Client: My target is a peptidyl-prolyl cis-trans isomerase: MTRWMAVLALAASVSVGQAQAQQAPQADPQNTLVLETTKGRILIALRTDLAPKHAERLKMLAREGYYNNVPFHRVIPGFMAQTGDGTRGDGTGGSKYPNLKAEFSKERFTRGVVGMARSMNPDSANSQFYIVYADAPHLNNDYTVVGRVIGGMDVADKLKPGEPVRDPDRITKMTVQSDGR

My starting nanobody, numbered sequentially along the chain: DVQLVESGGGLVQPGGSLRLSCAASGRIFSTDLFGWFRQAPGKEREFVVAIQGGGIRKDAVSLEGRFTISRDNAKNTVYLQINSLRPEDTAVYYCASDRRLYFVGAKHPLEYTYWGQGTLVTVSS

Consultant: Every structure and outcome here comes from a computer prediction, not a laboratory measurement.

Client: With Y102L in the binder's CDR3, is the predicted complex more or less stable?

Consultant: Much less stable. Y102 lies against the target's G93, A117, R118, N126 and Q128, while its backbone hydrogen-bonds to Q82 and G91. Leucine yields no reliable pose, which suggests the ring anchors the loop.

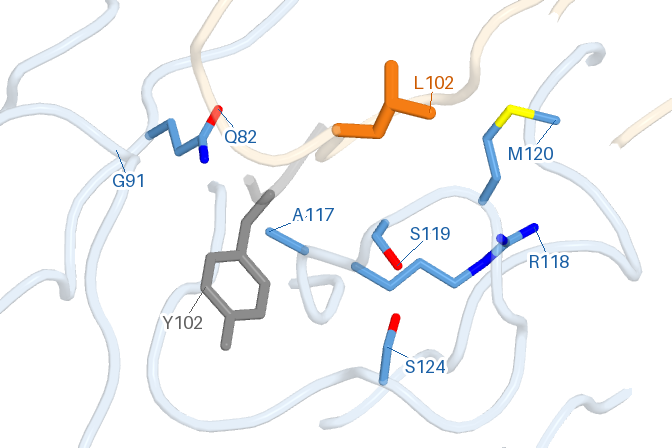
Y102L near the target's Q82, G91, A117 and R118, with the old side chain gray, the new one orange and target residues blue. The close-ups each come from a single predicted structure, whose polar contacts are dashed; the text goes by what most predictions agree on, which may be fewer bonds.

Client: Should I expect F103I, next door, to boost binding?

Consultant: Yes, a boost is predicted, making this the current lead. Isoleucine gives up contact with the target's S119 but keeps the backbone hydrogen bond to R118. Its branched side chain may favor the extended backbone that this pairing needs.

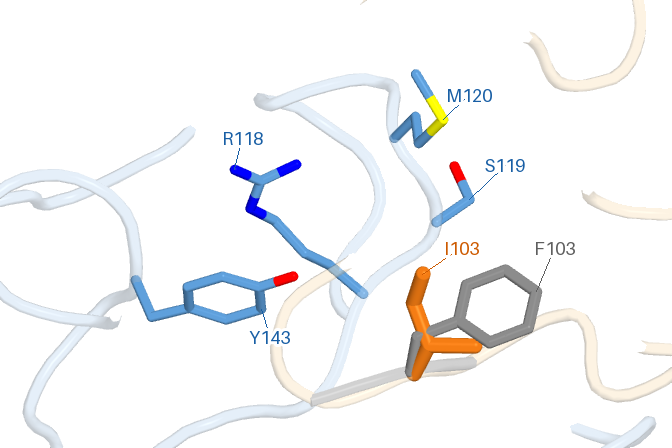
F103I beside the target's R118, S119 and M120.

Client: Tighter or looser binding after G105A in CDR3?

Consultant: Looser, the prediction says. The backbone hydrogen bond to the target's Y143 survives, and the new methyl touches F79, so contacts don't explain the decline. Perhaps the loop needs glycine's freedom to bend.

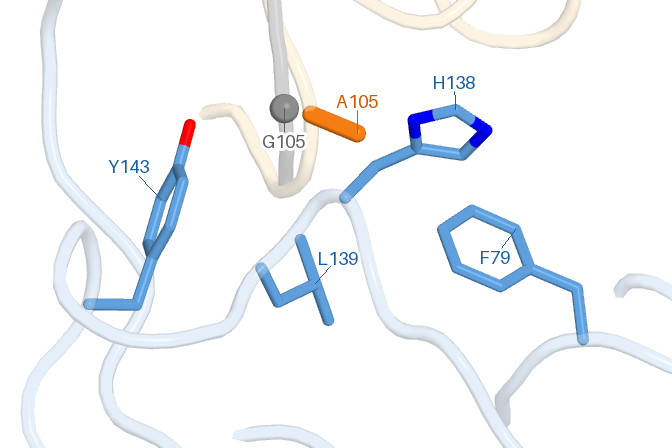
G105A near the target's F79 and Y143.

Client: What does E111I, later in CDR3, do to modelled stability?

Consultant: It raises it, and joins F103I in the current lead. E111's salt bridge to the target's R74 gives way to glancing contacts with R74 and F79. However, the binder's D98 takes over the bridge and its H108 meets F79, a rearrangement that may account for the gain.

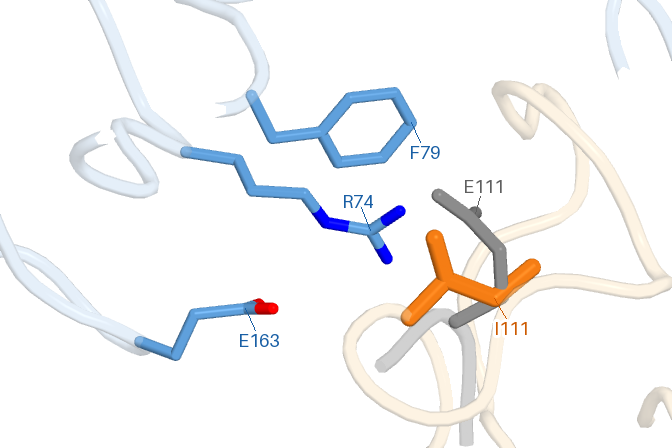
E111I with the target's R74, F79 and E163.

Client: Is a boost likely from Y102N?

Consultant: No, expect a steep decline. As with leucine, no dependable pose emerges. Asparagine is polar but probably too short to fill the ring's place by the target's A117, R118 and Q128.

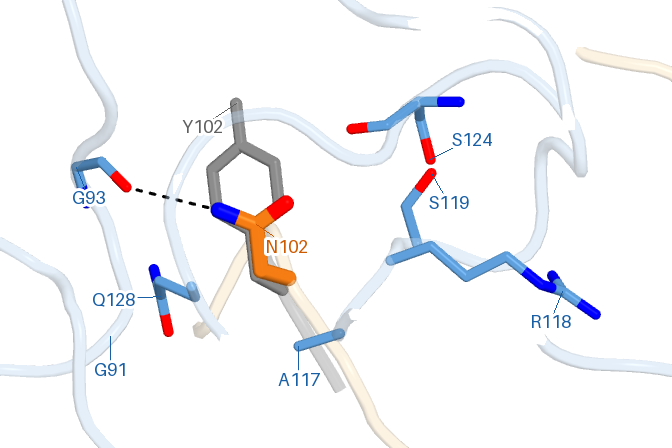
Y102N near the target's A117, R118 and Q128.

Client: Does R100Y in CDR3 tighten or loosen the predicted binding?

Consultant: It loosens it. R100 forms a salt bridge with the target's E163, despite sitting near the like-charged R74. Tyrosine rests against H73, R74, D90 and G91, but that apparently cannot make up for the lost bridge.

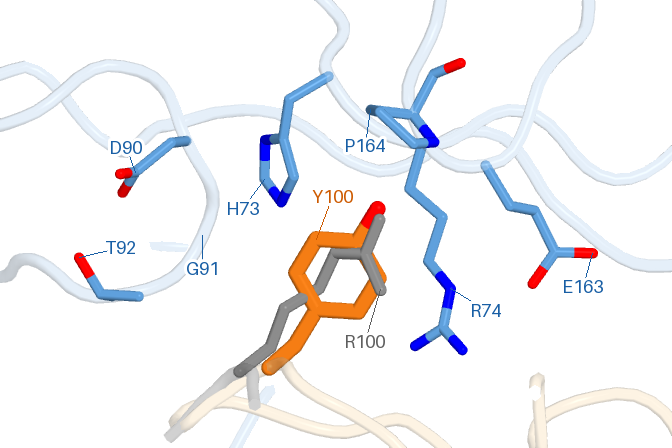
R100Y among the target's H73, R74, D90, G91 and E163.

Client: With Q52S in CDR2, is the modelled complex more or less stable?

Consultant: Far less stable. Q52 touches the target's S119 and M120 and hydrogen-bonds to the M120 backbone. Serine keeps only the contact with M120, presumably lacking the reach for that bond.

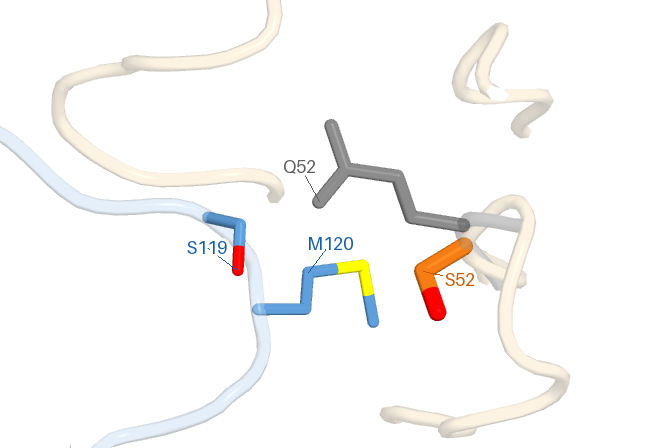
Q52S beside the target's S119 and M120.

Client: Should I expect Y102R to improve binding?

Consultant: No, a decline is predicted, though milder than with leucine or asparagine. Arginine keeps both backbone bonds and much of tyrosine's packing, and adds hydrogen bonds to the target's N99 and the backbones of G93 and S124. Its length probably preserves the pose, while a ring fills the site better.

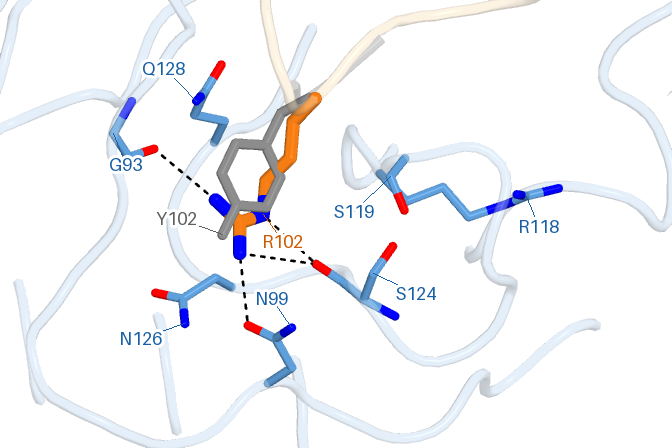
Y102R with the target's G93, N99, S124 and Q128.

Client: Tighter or looser after L33F in CDR1?

Consultant: Much looser, by the prediction. Leucine touches the target's M120, and phenylalanine reaches S119 too. Yet the binder's R100 loses its bridge to E163, and Y102 loses contact with the target's T92. The extra bulk may shift CDR3.

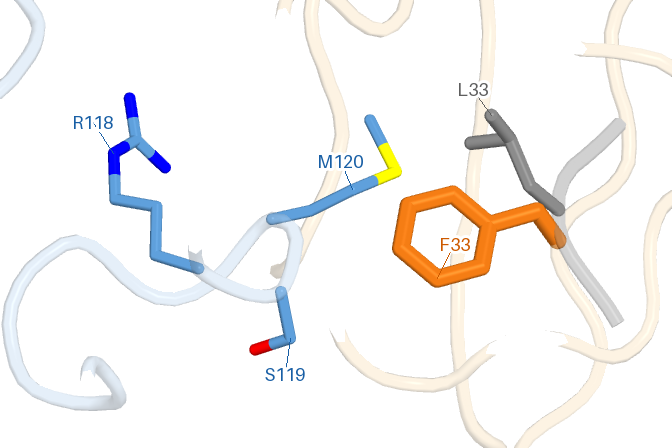
L33F near the target's R118, S119 and M120.

Client: How does I103D affect the computed stability?

Consultant: It lowers it. Aspartate keeps the backbone bond to the target's R118 and adds a hydrogen bond to Y143. With phenylalanine and isoleucine both faring well here, the cost may lie in stripping water from a charged group.

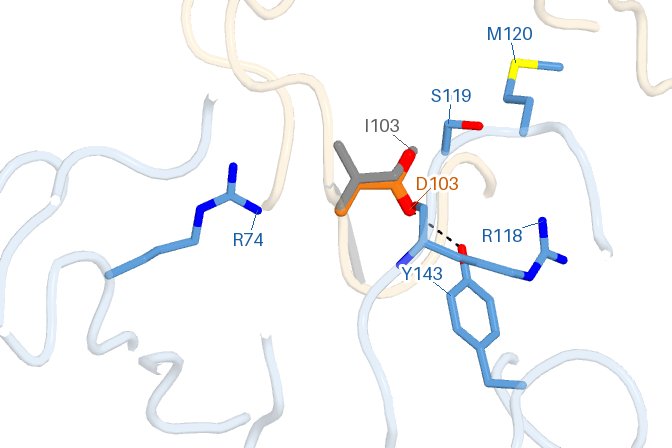
I103D near the target's R118 and Y143.

Client: Should I expect a boost from G55V+R57T in CDR2?

Consultant: Yes, a boost is likely, and both enter the current lead. Neither old residue touches the target consistently, whereas V55 and T57 both settle against its M120. Their methyl groups plausibly suit that nonpolar side chain, though neither substitution can take the credit alone.

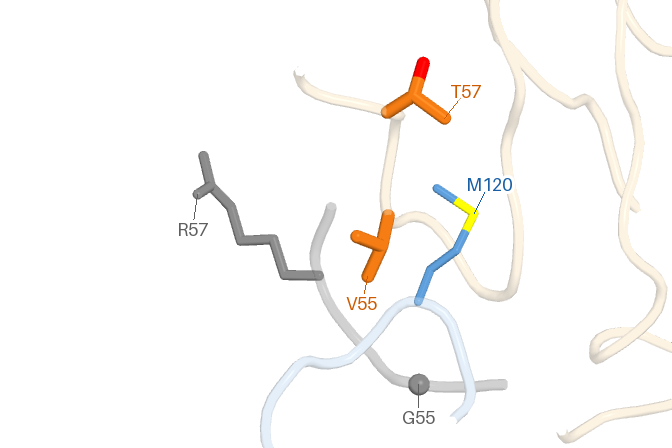
G55V+R57T around the target's M120, with the old binder overlaid on the new pose.

Client: Tighter or looser with Y102W+V104I in CDR3?

Consultant: Far looser, as modelled. Tryptophan gains contact with the target's G94 and a hydrogen bond to the S124 backbone, but loses the backbone bond to G91. Isoleucine keeps valine's contacts with the target's F79, M80, Q82, Y130 and L139, adding A117. Enlarging both may overfill the site, but this variant cannot separate their effects.

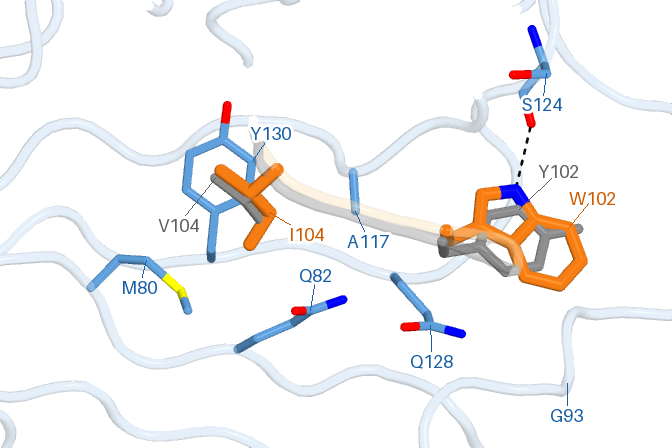
Y102W+V104I among the target's M80, Q82, A117, S124 and Y130.

Client: With L110H in CDR3, is the predicted complex more or less stable?

Consultant: Much less stable. Histidine touches the target's I76, as leucine does, but a polar ring is probably a poorer partner for it. The binder's V104 also loses the target's Q82, and its K107 loses H138.

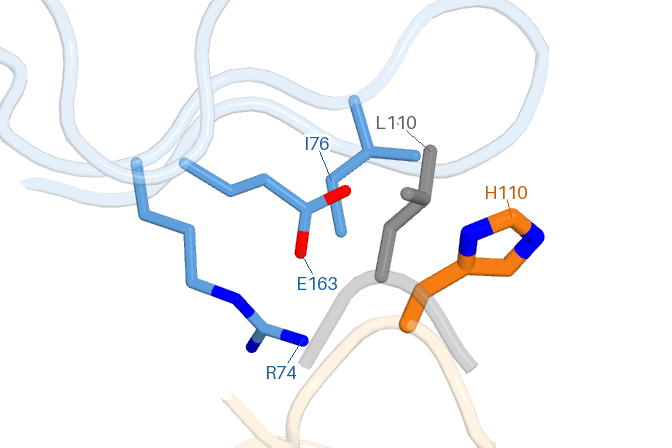
L110H beside the target's R74 and I76.

Client: Is a boost likely from L110Y?

Consultant: No, expect a large decline. Tyrosine keeps contact with the target's I76 and adds a backbone hydrogen bond to R74, but the binder's K107 again loses H138. Both rings may disturb a loop shape that leucine supports.

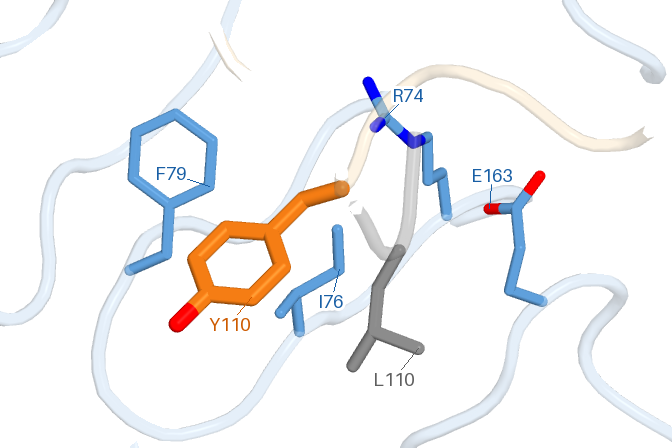
L110Y near the target's R74, I76 and F79.

Client: Tighter or looser after L101G in CDR3?

Consultant: Neither, really, in the prediction, so the current lead stays. Leucine touches the target's S119 and pairs its backbone with G91. Glycine loses that bond and only grazes R118 and S119, so those contacts seem dispensable.

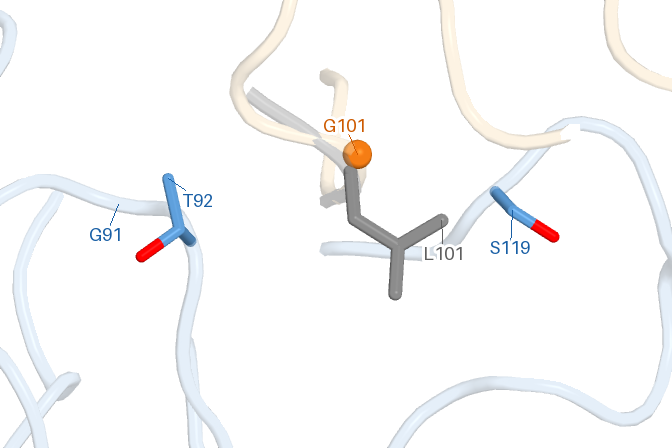
L101G near the target's G91, T92 and S119.

Client: What does A50Y in CDR2 do to modelled stability?

Consultant: It cuts it sharply. Alanine just brushes the target's M120, while tyrosine presses against it. The binder's R100 loses its bridge to E163, and Y102 loses the target's A117. As with L33F, a ring here may push CDR3 out of place.

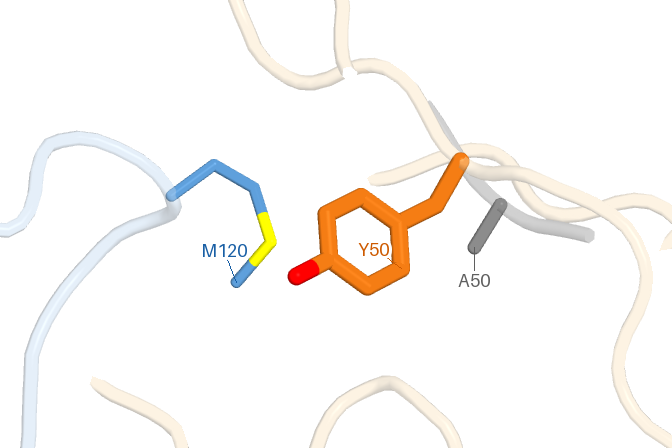
A50Y beside the target's M120.

Client: Should I expect L101Y+A106P in CDR3 to boost binding?

Consultant: No, expect no real change, and neither is carried forward. Tyrosine keeps the backbone bond to the target's G91 and adds a hydrogen bond to S119. Proline skims the target's Y143, where alanine has no consistent contact. Both positions appear tolerant, although opposing effects could cancel.

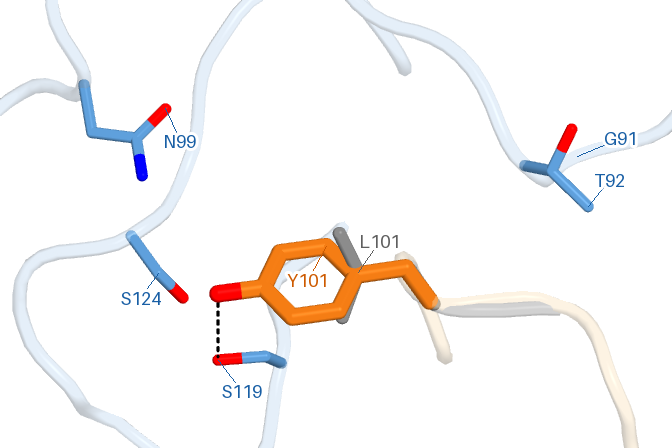
L101Y near the target's G91, T92 and S119.

Client: Which design comes out best overall?

Consultant: The one carrying G55V+R57T+F103I+E111I, which has a confidently modelled interface and is predicted to bind far better than the start: DVQLVESGGGLVQPGGSLRLSCAASGRIFSTDLFGWFRQAPGKEREFVVAIQGGVITKDAVSLEGRFTISRDNAKNTVYLQINSLRPEDTAVYYCASDRRLYIVGAKHPLIYTYWGQGTLVTVSS

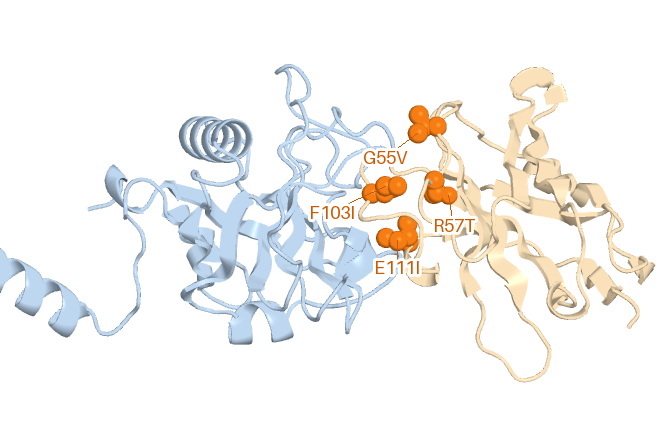
The whole final complex, with the target pale blue, the binder pale orange and side chains that differ from the start as orange spheres.

Client: What does this target want from a binder?

Consultant: The predictions favor a closely fitted CDR3. Keep tyrosine at 102, and V104 against the target's hydrophobic F79, M80 and L139. Isoleucine at 103 and glycine at 105 suit the backbone bonds to the target's R118 and Y143. D98 and R100 supply opposite charges for the target's R74 and E163, while nonpolar L110 and I111 lie against its I76 and R74. In CDR2, the predictions favor Q52 for its hydrogen bond and the compact V55 and T57 pair around the target's M120.

Binder position 101 looks forgiving. Avoid rings at 33, 50 and 110, aspartate at 103, shorter side chains at 52 and 102, losing the charge at 100, and enlarging 102 and 104 together. Extra contacts often accompany weaker predicted binding here, so judge a substitution by what happens across the whole interface.